Residue-level determinants of a predicted minibinder interface on SepF

The target was the cell division inhibitor SepF from Lentzea flaviverrucosa, in a sequence that may cover only one domain of the protein.

Target sequence: MRLDDTAKFQPTAYRDLRSLGETYRDGQPVLLDLTDTSDADAKRFVDVSAGLVFHARGSMDKVSSRVFILTPPLKNPKQRDLG

Starting minibinder sequence: MSFNKDLKKLTKEELIEKLEEMKEIGEEYEPGGAYSLIDDEMIEEYKKFSREELILVVMVLQMYPELGIDFSKKEELEESRDFIFEAVEEYKKQ

Predicted starting complex, target first:
Amino acid sequence: MRLDDTAKFQPTAYRDLRSLGETYRDGQPVLLDLTDTSDADAKRFVDVSAGLVFHARGSMDKVSSRVFILTPPLKNPKQRDLG
Amino acid sequence: MSFNKDLKKLTKEELIEKLEEMKEIGEEYEPGGAYSLIDDEMIEEYKKFSREELILVVMVLQMYPELGIDFSKKEELEESRDFIFEAVEEYKKQ
Repeated sequence: MRLDDTAKFQPTAYRDLRSLGETYRDGQPVLLDLTDTSDADAKRFVDVSAGLVFHARGSMDKVSSRVFILTPPLKNPKQRDLG
Repeated sequence: MSFNKDLKKLTKEELIEKLEEMKEIGEEYEPGGAYSLIDDEMIEEYKKFSREELILVVMVLQMYPELGIDFSKKEELEESRDFIFEAVEEYKKQ
């Protein structure tokens, strides 16, 4: 399932993650597609994405093999989590 | 399913227990899979991290199986462990 206006990224280089991060921080869900990505790059992109969503208090979920959805936090961050 | 939302409910001790469970799953069901990154020595290193840093580690390790990488090679394990430590260091700078 996707939110409308999900931004689809198939990064080919580390620099592409900067644009992904900007899009995500602007509140847009990101579809991260690593299906054609090298093993080393895929690991790096997962690590960066996990840090991004964890720092922003959003979430990261599997869609299918090597495909993930990064969901921004709620519009009102003071109601973000229970912990 | 949100990986980090469920992990935020866990204490540091529960996160360490989860790492032990992931290690056992890898040894029993998935030799050469991503959970091969987790051994007794690595768990002792992860125990030195804060609770939030451990959440990030478990989050990453839960996602790695979806990459379908062969972790049976020592060089792959070393690189991947280094990447995880780098991710924790970047998180700490924020």

All structures, contacts and changes in binding described here were computed by a model that scores predicted interfaces, and none was measured.

Here is what the substitution Y64N was predicted to do to the starting binder: it lowered affinity by a large margin. Y64 lay in the binder's helix 4, where it packed against K43, V46 and D47 of the target and hydrogen-bonded to D47. With N64 the model no longer placed the binder reliably, so no new contacts could be read. Asparagine is polar but small and not aromatic, and it probably could not replace the packing surface of the tyrosine. The starting design remained the running best.

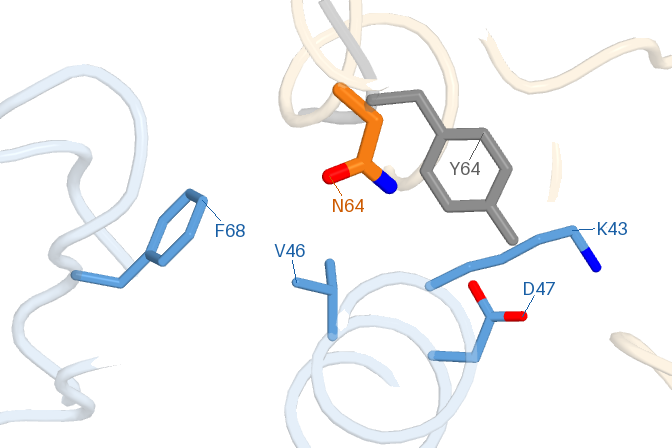
Close-up of Y64N, with the old side chain in gray, the new one in orange and target residues K43, V46, D47 and F68 in blue. Throughout, dashed lines are the polar contacts of just the one model drawn; the description keeps to bonds found in a majority of the models.

Per the model, the paired substitutions E27K and E52D probably left recognition of the target intact, with the mutant about level with the running best. E27, in helix 2 of the binder, had no steady contact with the target, and neither did K27. E52, in helix 4, packed against the target's F54, and D52 did the same. The unchanged contacts agree with the unchanged prediction: aspartate is one carbon shorter than glutamate but carries the same charge. Neither substitution was carried forward.

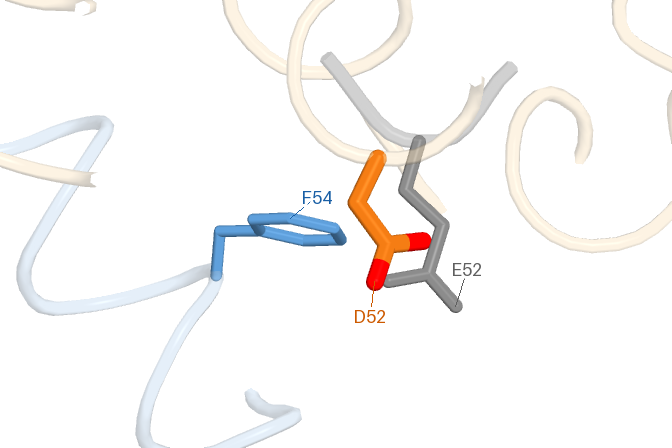
Close-up of E52D, with target residue F54 drawn.

So, the K8R mutant versus the running best: the mutant was predicted to bind tighter, by a plain margin. K8, in the binder's helix 1, had only packed against F54 of the target. R8 kept that contact, added packing against R57, and its side chain hydrogen-bonded to the backbone of F54. It also brought a positive charge close to that of R57, and a hydrogen bond between the binder's Q94 and the target's H55 was lost. The larger arginine, with more hydrogen-bonding groups than lysine, probably gained more from F54 than the nearby like charge cost. K8R was carried forward, and the design containing it became the running best.

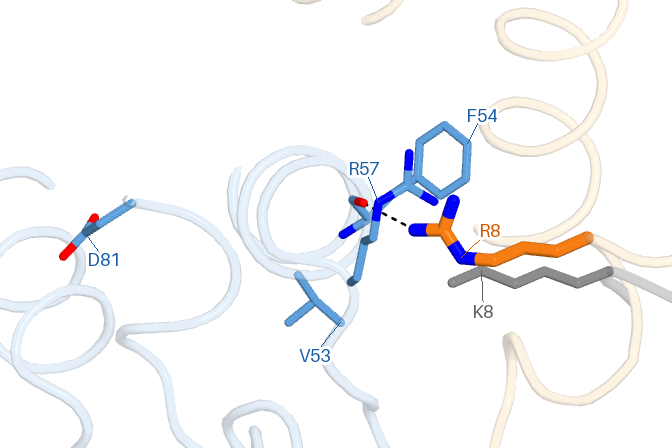
Close-up of K8R, with target residues V53, F54, R57 and D81 drawn.

Given the substitutions N4A and L67E, the mutant was expected to fall far short of the running best in binding the target. N4, in a loop near the binder's start, had hydrogen-bonded through its side chain to the backbone of G58 and M60. L67, in helix 4, had packed against A42, K43, V46 and F68, while its backbone hydrogen-bonded to R66. The mutant had no dependable predicted placement, so the fate of these contacts is unknown. A charged glutamate would be expected to suit the largely nonpolar surroundings of L67 poorly, but the two changes were made together and their shares cannot be separated. The running best stayed as it was.

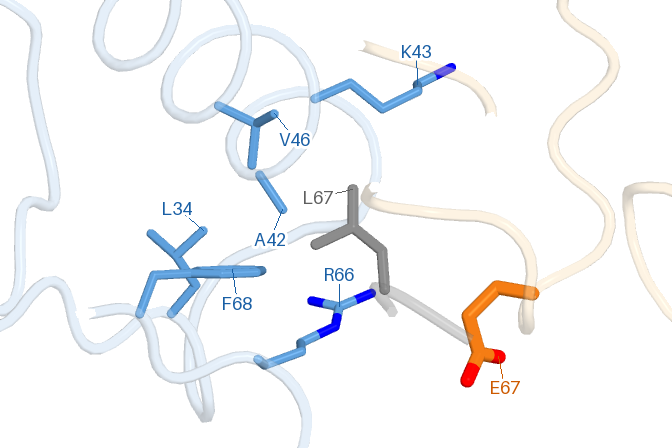
Close-up of L67E, laid onto the earlier design's pose, with target residues L34, A42, K43, V46, R66 and F68 drawn.

The substitution E76K did the following to this binder, by prediction: it lowered affinity, and strongly. E76, in helix 5, had formed a salt bridge with the target's K43. K76 paired instead with D39, so one salt bridge was exchanged for another. The binder's M59 also shifted its packing from F54 to V53, and F71 gained packing against K43. The reversed charge probably cost the attraction to K43, which the new pairing with D39 did not make up for. E76 was kept.

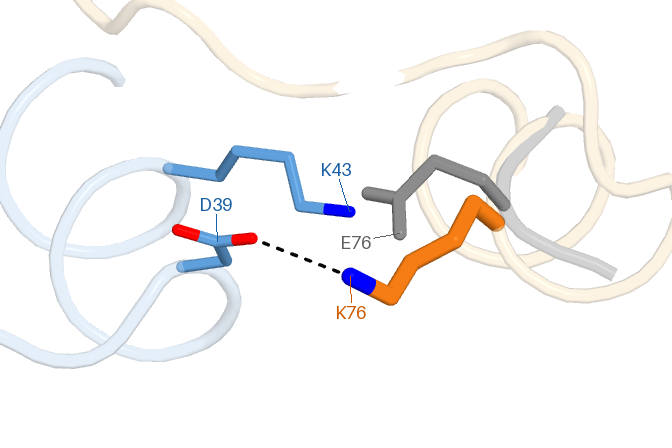
Close-up of E76K, with target residues D39 and K43 drawn.

Per the model, the substitution A87L probably impaired recognition of the target, by a plain rather than a large margin. A87, in helix 5 of the binder, packed against the target's D47, and L87 still did. Elsewhere L56 gained packing against F54, and M59 gained V53 and M60, whereas F83 lost its contact with A40. The mutant therefore gained more contacts than it lost and was still predicted to be weaker. The added bulk may have fitted poorly beside D47, though the contacts do not show this directly. The running best kept A87.

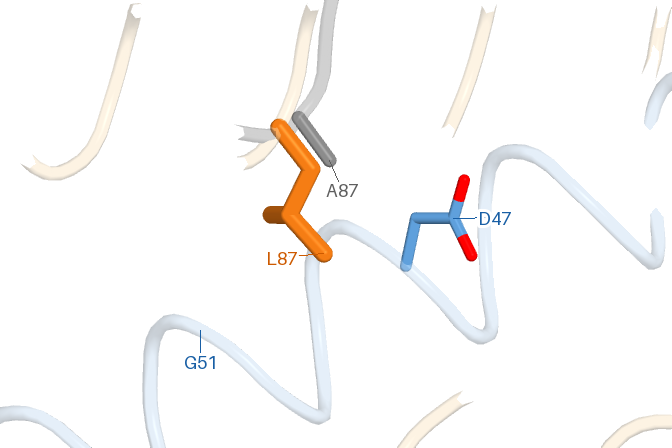
Close-up of A87L, with target residues D47 and G51 drawn.

So, the mutant with F3L and F83E versus the running best: it was predicted to bind far weaker. F3, in the binder's first loop, had packed against M60, D61, K62 and F68, and its backbone had paired with that of M60. F83, in helix 5, had packed against A40, K43 and R44. Once both were changed, the model gave no trustworthy arrangement of the two chains. Both substitutions removed an aromatic ring, and F83E also introduced a negative charge, but this mutant alone could not show which mattered more. Both phenylalanines were retained.

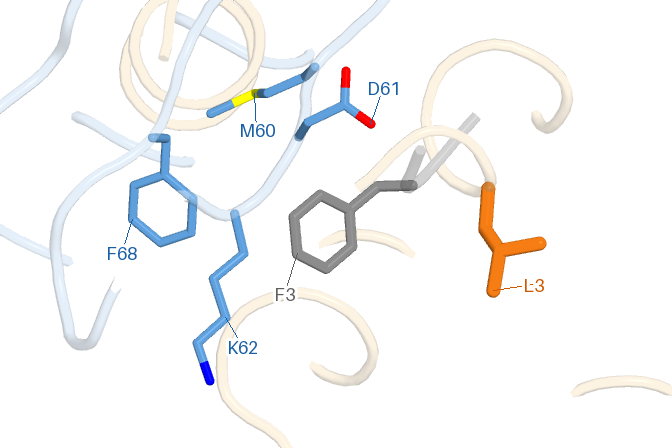
Close-up of F3L, laid onto the earlier design's pose, with target residues M60, D61, K62 and F68 drawn.

Given the substitution I69V, the mutant was expected to fall far short of the running best in binding the target. I69 lay in the loop after helix 4 and packed against D39 and K43 of the target. V69 touched the same two residues, and the only listed loss was the contact between the binder's F83 and A40. Valine is one carbon smaller than isoleucine, so it may have filled the site less well, but the contacts do not account for so large a drop. I69 was kept.

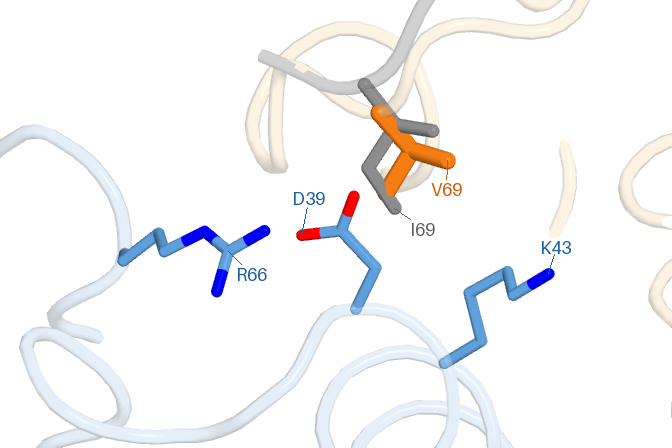
Close-up of I69V, with target residues D39, K43 and R66 drawn.

At the same position, the substitution I69K was predicted to do this to the binder: it lowered affinity, again by a large margin. K69 kept its packing against D39 and formed a salt bridge with it, but no longer packed against K43. Further away, Y64 lost its packing against D47, E66 lost its backbone pairing with the target's R66, and E79 lost its salt bridge with K43. A positive charge near K43 was probably unfavorable, and the bond to D39 did not compensate. The running best was unchanged.

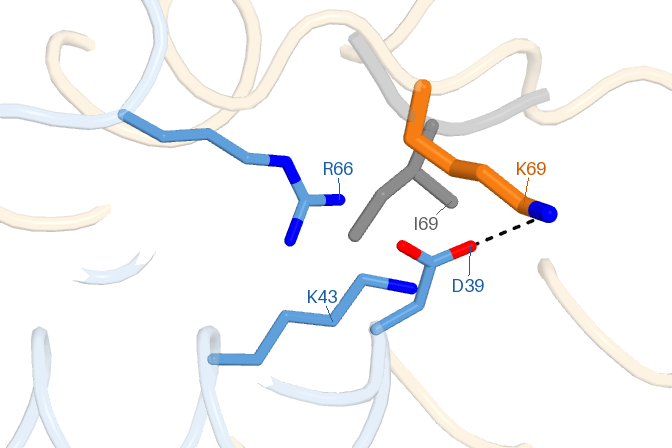
Close-up of I69K, with target residues D39, K43 and R66 drawn.

Per the model, the substitutions E52P and F83W together probably impaired recognition of the target severely. P52 still packed against F54. W83 kept only R44 of the three target residues that F83 had touched, losing A40 and K43. L56 gained packing against G51 and F71 against K43, while F3 lost M60 and E66 lost its backbone pairing with R66. Proline tends to disrupt helices, and position 52 lies within helix 4, so E52P may have contributed as much as the poorer contacts of W83. The pair leaves this open, and neither change was kept.

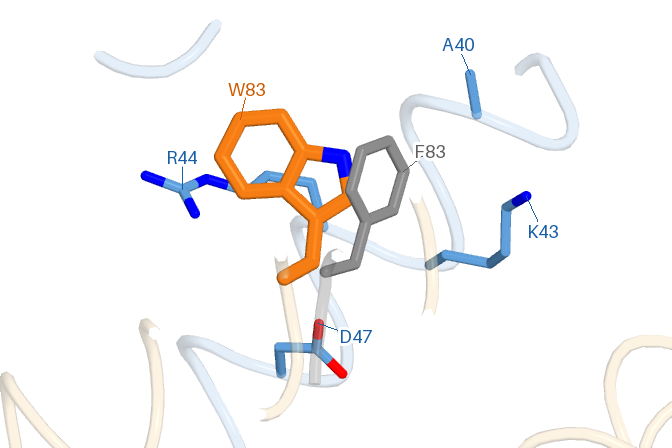
Close-up of F83W, with target residues A40, K43, R44 and D47 drawn.

So, the E66P mutant versus the running best: the mutant was predicted to bind far weaker. E66, near the end of the binder's helix 4, had packed against K62 and F68, formed a salt bridge with K62, and paired backbone to backbone with the target's R66. The model could not place the P66 mutant with any certainty. Proline carries no charge to attract K62, and its backbone has no hydrogen to donate, so both kinds of contact were probably compromised. E66 stayed.

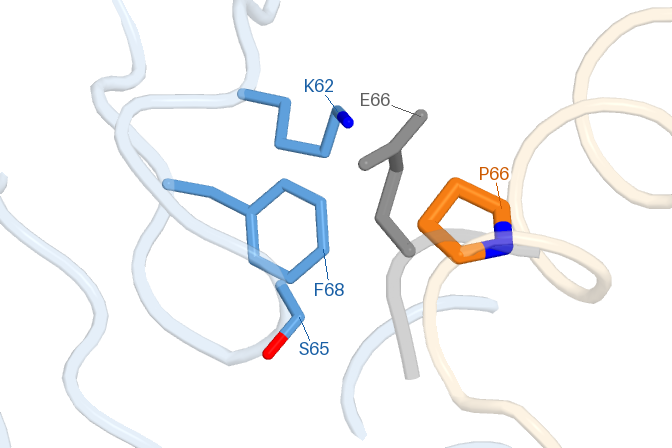
Close-up of E66P, with target residues K62, S65 and F68 drawn.

Given the substitution F83D, the mutant was expected to fall far short of the running best in binding the target. D83 made none of the packing contacts of F83 with A40, K43 and R44, and its negative charge lay close to that of D47. The binder's Y64 also lost its packing against D47, and the salt bridges from E79 to K43 and from E86 to R44 disappeared. Replacing a large nonpolar side chain with a short acidic one probably removed the packing and added repulsion from D47. F83 was retained.

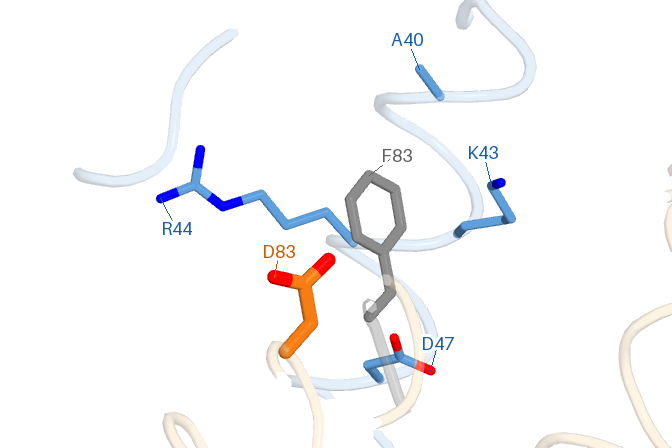
Close-up of F83D, with target residues A40, K43, R44 and D47 drawn.

The substitutions E52D and P65G, made together, were predicted to do this to the binder: they raised affinity by a plain margin. D52 packed against F54 as E52 had. Position 65, in helix 4 between Y64 and E66, had no steady contact with the target as either proline or glycine. The contacts therefore do not explain the gain. E52D had made little difference earlier, when paired with E27K, but that was before K8R was present, so the credit cannot be assigned to P65G alone. Both substitutions were carried forward, and the running best now held K8R, E52D and P65G.

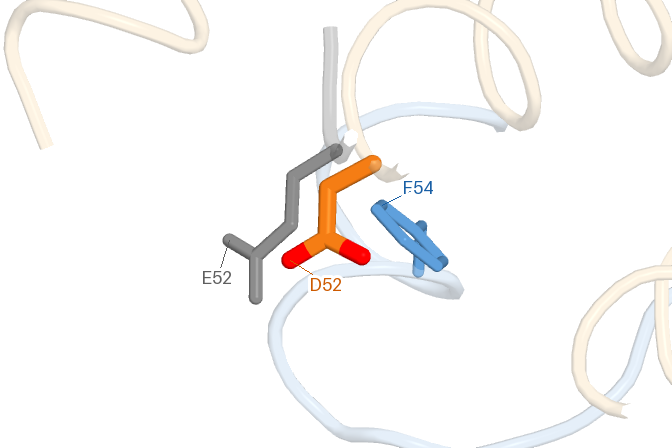
Close-up of E52D, with target residue F54 drawn.

Per the model, the substitution Y64W probably impaired recognition of the target, and by a large margin. W64 still packed against K43 and V46, and its side chain hydrogen-bonded to the backbone of K43, but both the packing and the hydrogen bond to D47 were gone. F71 gained K43 and Y91 gained H55, while L67 lost K43 and F83 lost A40. Tryptophan is aromatic but larger than tyrosine and has no hydroxyl group, which probably explains why it kept only part of the tyrosine's role. Y64 was kept.

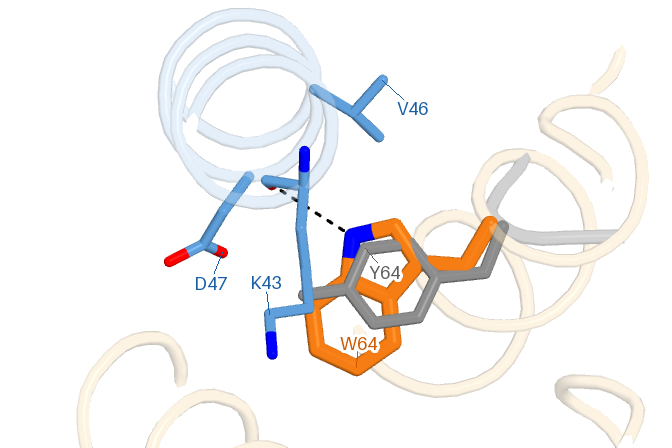
Close-up of Y64W, with target residues K43, V46 and D47 drawn.

So, the M63L mutant versus the running best: the mutant was predicted to bind tighter, by a plain margin. M63, in helix 4, had packed against V46, A50 and M60 of the target. L63 kept V46 and M60 and exchanged A50 for F68. Y91 also gained packing against H55, and V60 lost its contact with D47. Leucine is nonpolar like methionine but branched and less flexible, which may have suited this greasy patch better. M63L was carried forward, joining K8R, E52D and P65G in the running best.

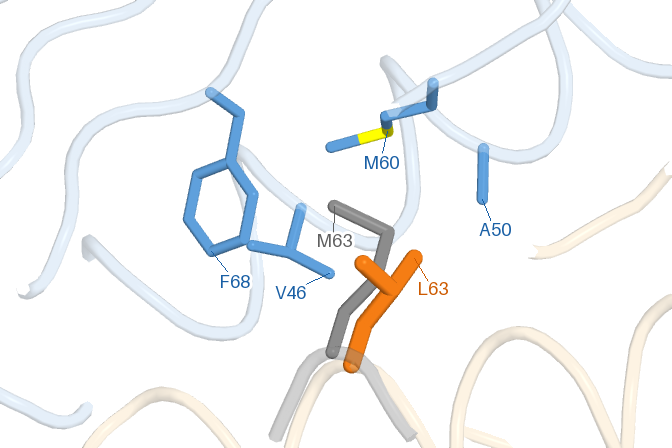
Close-up of M63L, with target residues V46, A50, M60 and F68 drawn.

Given the substitutions N4R and E86D, the mutant was expected to roughly equal the running best in binding the target. R4 lost the hydrogen bond from N4 to the backbone of G58 and made only marginal contact with M60 and D61. D86, in helix 5, kept the salt bridge that E86 had formed with R44. Retaining the negative charge at position 86 probably preserved that attraction, while the loss at position 4 had no visible net cost in this pair. Neither change was carried forward.

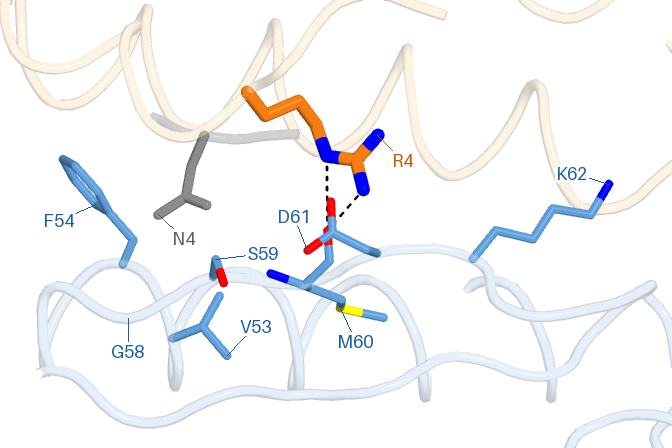
Close-up of N4R, with target residues V53, F54, G58, S59, M60, D61 and K62 drawn.

The substitutions M59F and E66D, made together, were predicted to do this to the binder: they lowered affinity by a large margin. F59 kept the contacts of M59 with A50 and M60 and added F54. D66 kept its packing against K62 but lost both the salt bridge with it and the contact with F68. R8 and D52 lost their packing against F54, and L56 lost A50. The shorter aspartate probably reached K62 less well, but the bulkier F59 may also have disturbed its neighbors, and the two effects were not separated. M59 and E66 both stayed.

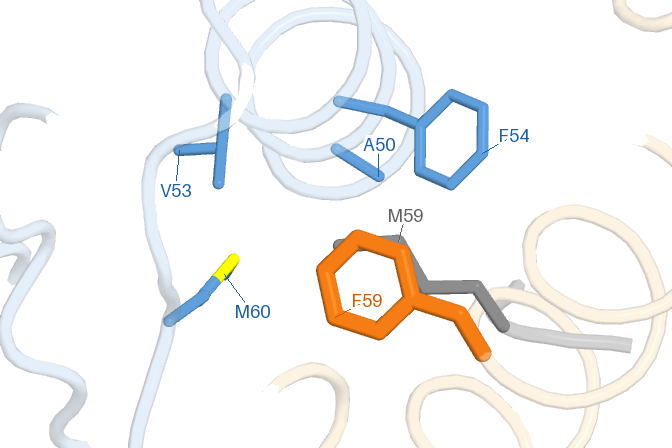
Close-up of M59F, with target residues A50, V53, F54 and M60 drawn.

Per the model, the substitution F83M probably left recognition of the target intact, about level with the running best. M83 packed against K43 and R44 as F83 had, and lost only A40. Methionine is also large and nonpolar, which probably allowed it to stand in for phenylalanine where aspartate had not. With no clear gain, F83 remained in the running best.

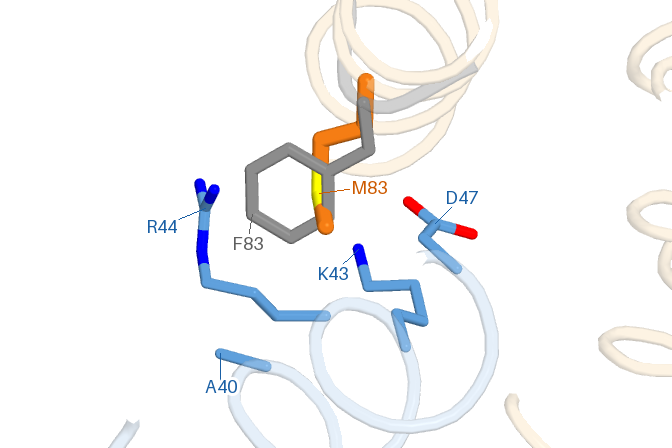
Close-up of F83M, with target residues A40, K43, R44 and D47 drawn.

So, the mutant with R8L and Y64R versus the running best: it was predicted to bind far weaker. L8 made only slight contact with F54 and lost the hydrogen bond to its backbone, along with the packing against R57. R64 formed a salt bridge with D47 but no longer packed against K43 or V46. V60 gained D47 and L63 gained A50, while F83 lost A40 and E86 lost its salt bridge with R44. A positive charge near K43 was probably a poor substitute for an aromatic ring, but the change at position 8 may have shared in the loss. Neither substitution was kept.

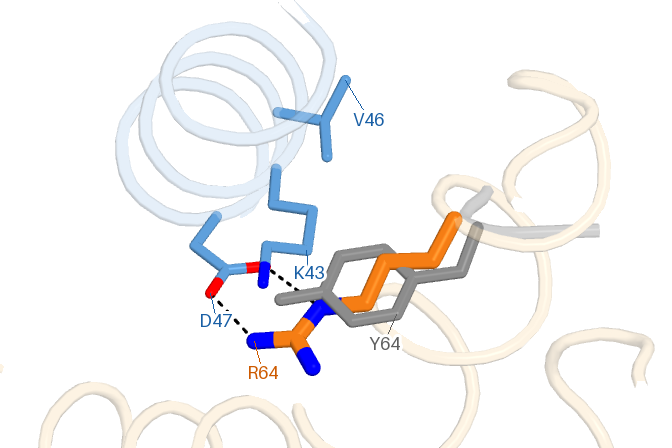
Close-up of Y64R, with target residues K43, V46 and D47 drawn.

The overall best was therefore the design carrying K8R, E52D, M63L and P65G, which was predicted to bind far better than the starting design.

Final minibinder sequence: MSFNKDLRKLTKEELIEKLEEMKEIGEEYEPGGAYSLIDDEMIEEYKKFSRDELILVVMVLQLYGELGIDFSKKEELEESRDFIFEAVEEYKKQ

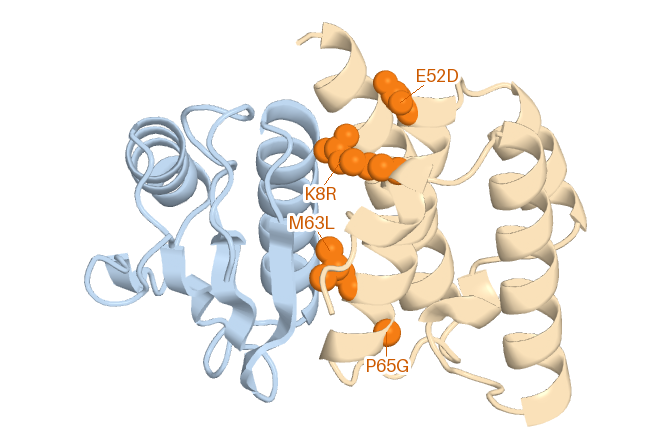
The whole final complex, with the target in pale blue, the binder in pale orange and the side chains that differ from the start shown as orange spheres.

Taken together, the predictions favored a binder that covers the nonpolar patch of the target with well-fitted side chains and meets its basic residues with acids. At position 64 they favored tyrosine, which both packed against K43 and V46 and hydrogen-bonded to D47; asparagine and tryptophan each fell far short, as did arginine in a pair. Position 69 favored isoleucine over both valine and lysine. Position 83 called for a large nonpolar side chain, with phenylalanine and methionine about equal and aspartate strongly disfavored. Position 63 favored leucine over methionine, against V46, M60 and F68.

Among the charged positions, the predictions favored arginine over lysine at position 8, beside F54, and glutamate over lysine at position 76, facing K43. Glutamate at position 66 was favored over proline, and probably over aspartate, though aspartate was tried only alongside M59F. Position 86 appeared to accept either acid opposite R44. Position 87 favored alanine over the bulkier leucine.

Other lessons are less certain. The losses with F3L, L67E and E52P each came with a second substitution, and the gain with E52D and P65G belongs to the pair. Within those limits, the predictions advise against acids in the nonpolar contacts, positive charges facing K43, proline within helix 4, and trading a well-packed side chain for a single new salt bridge.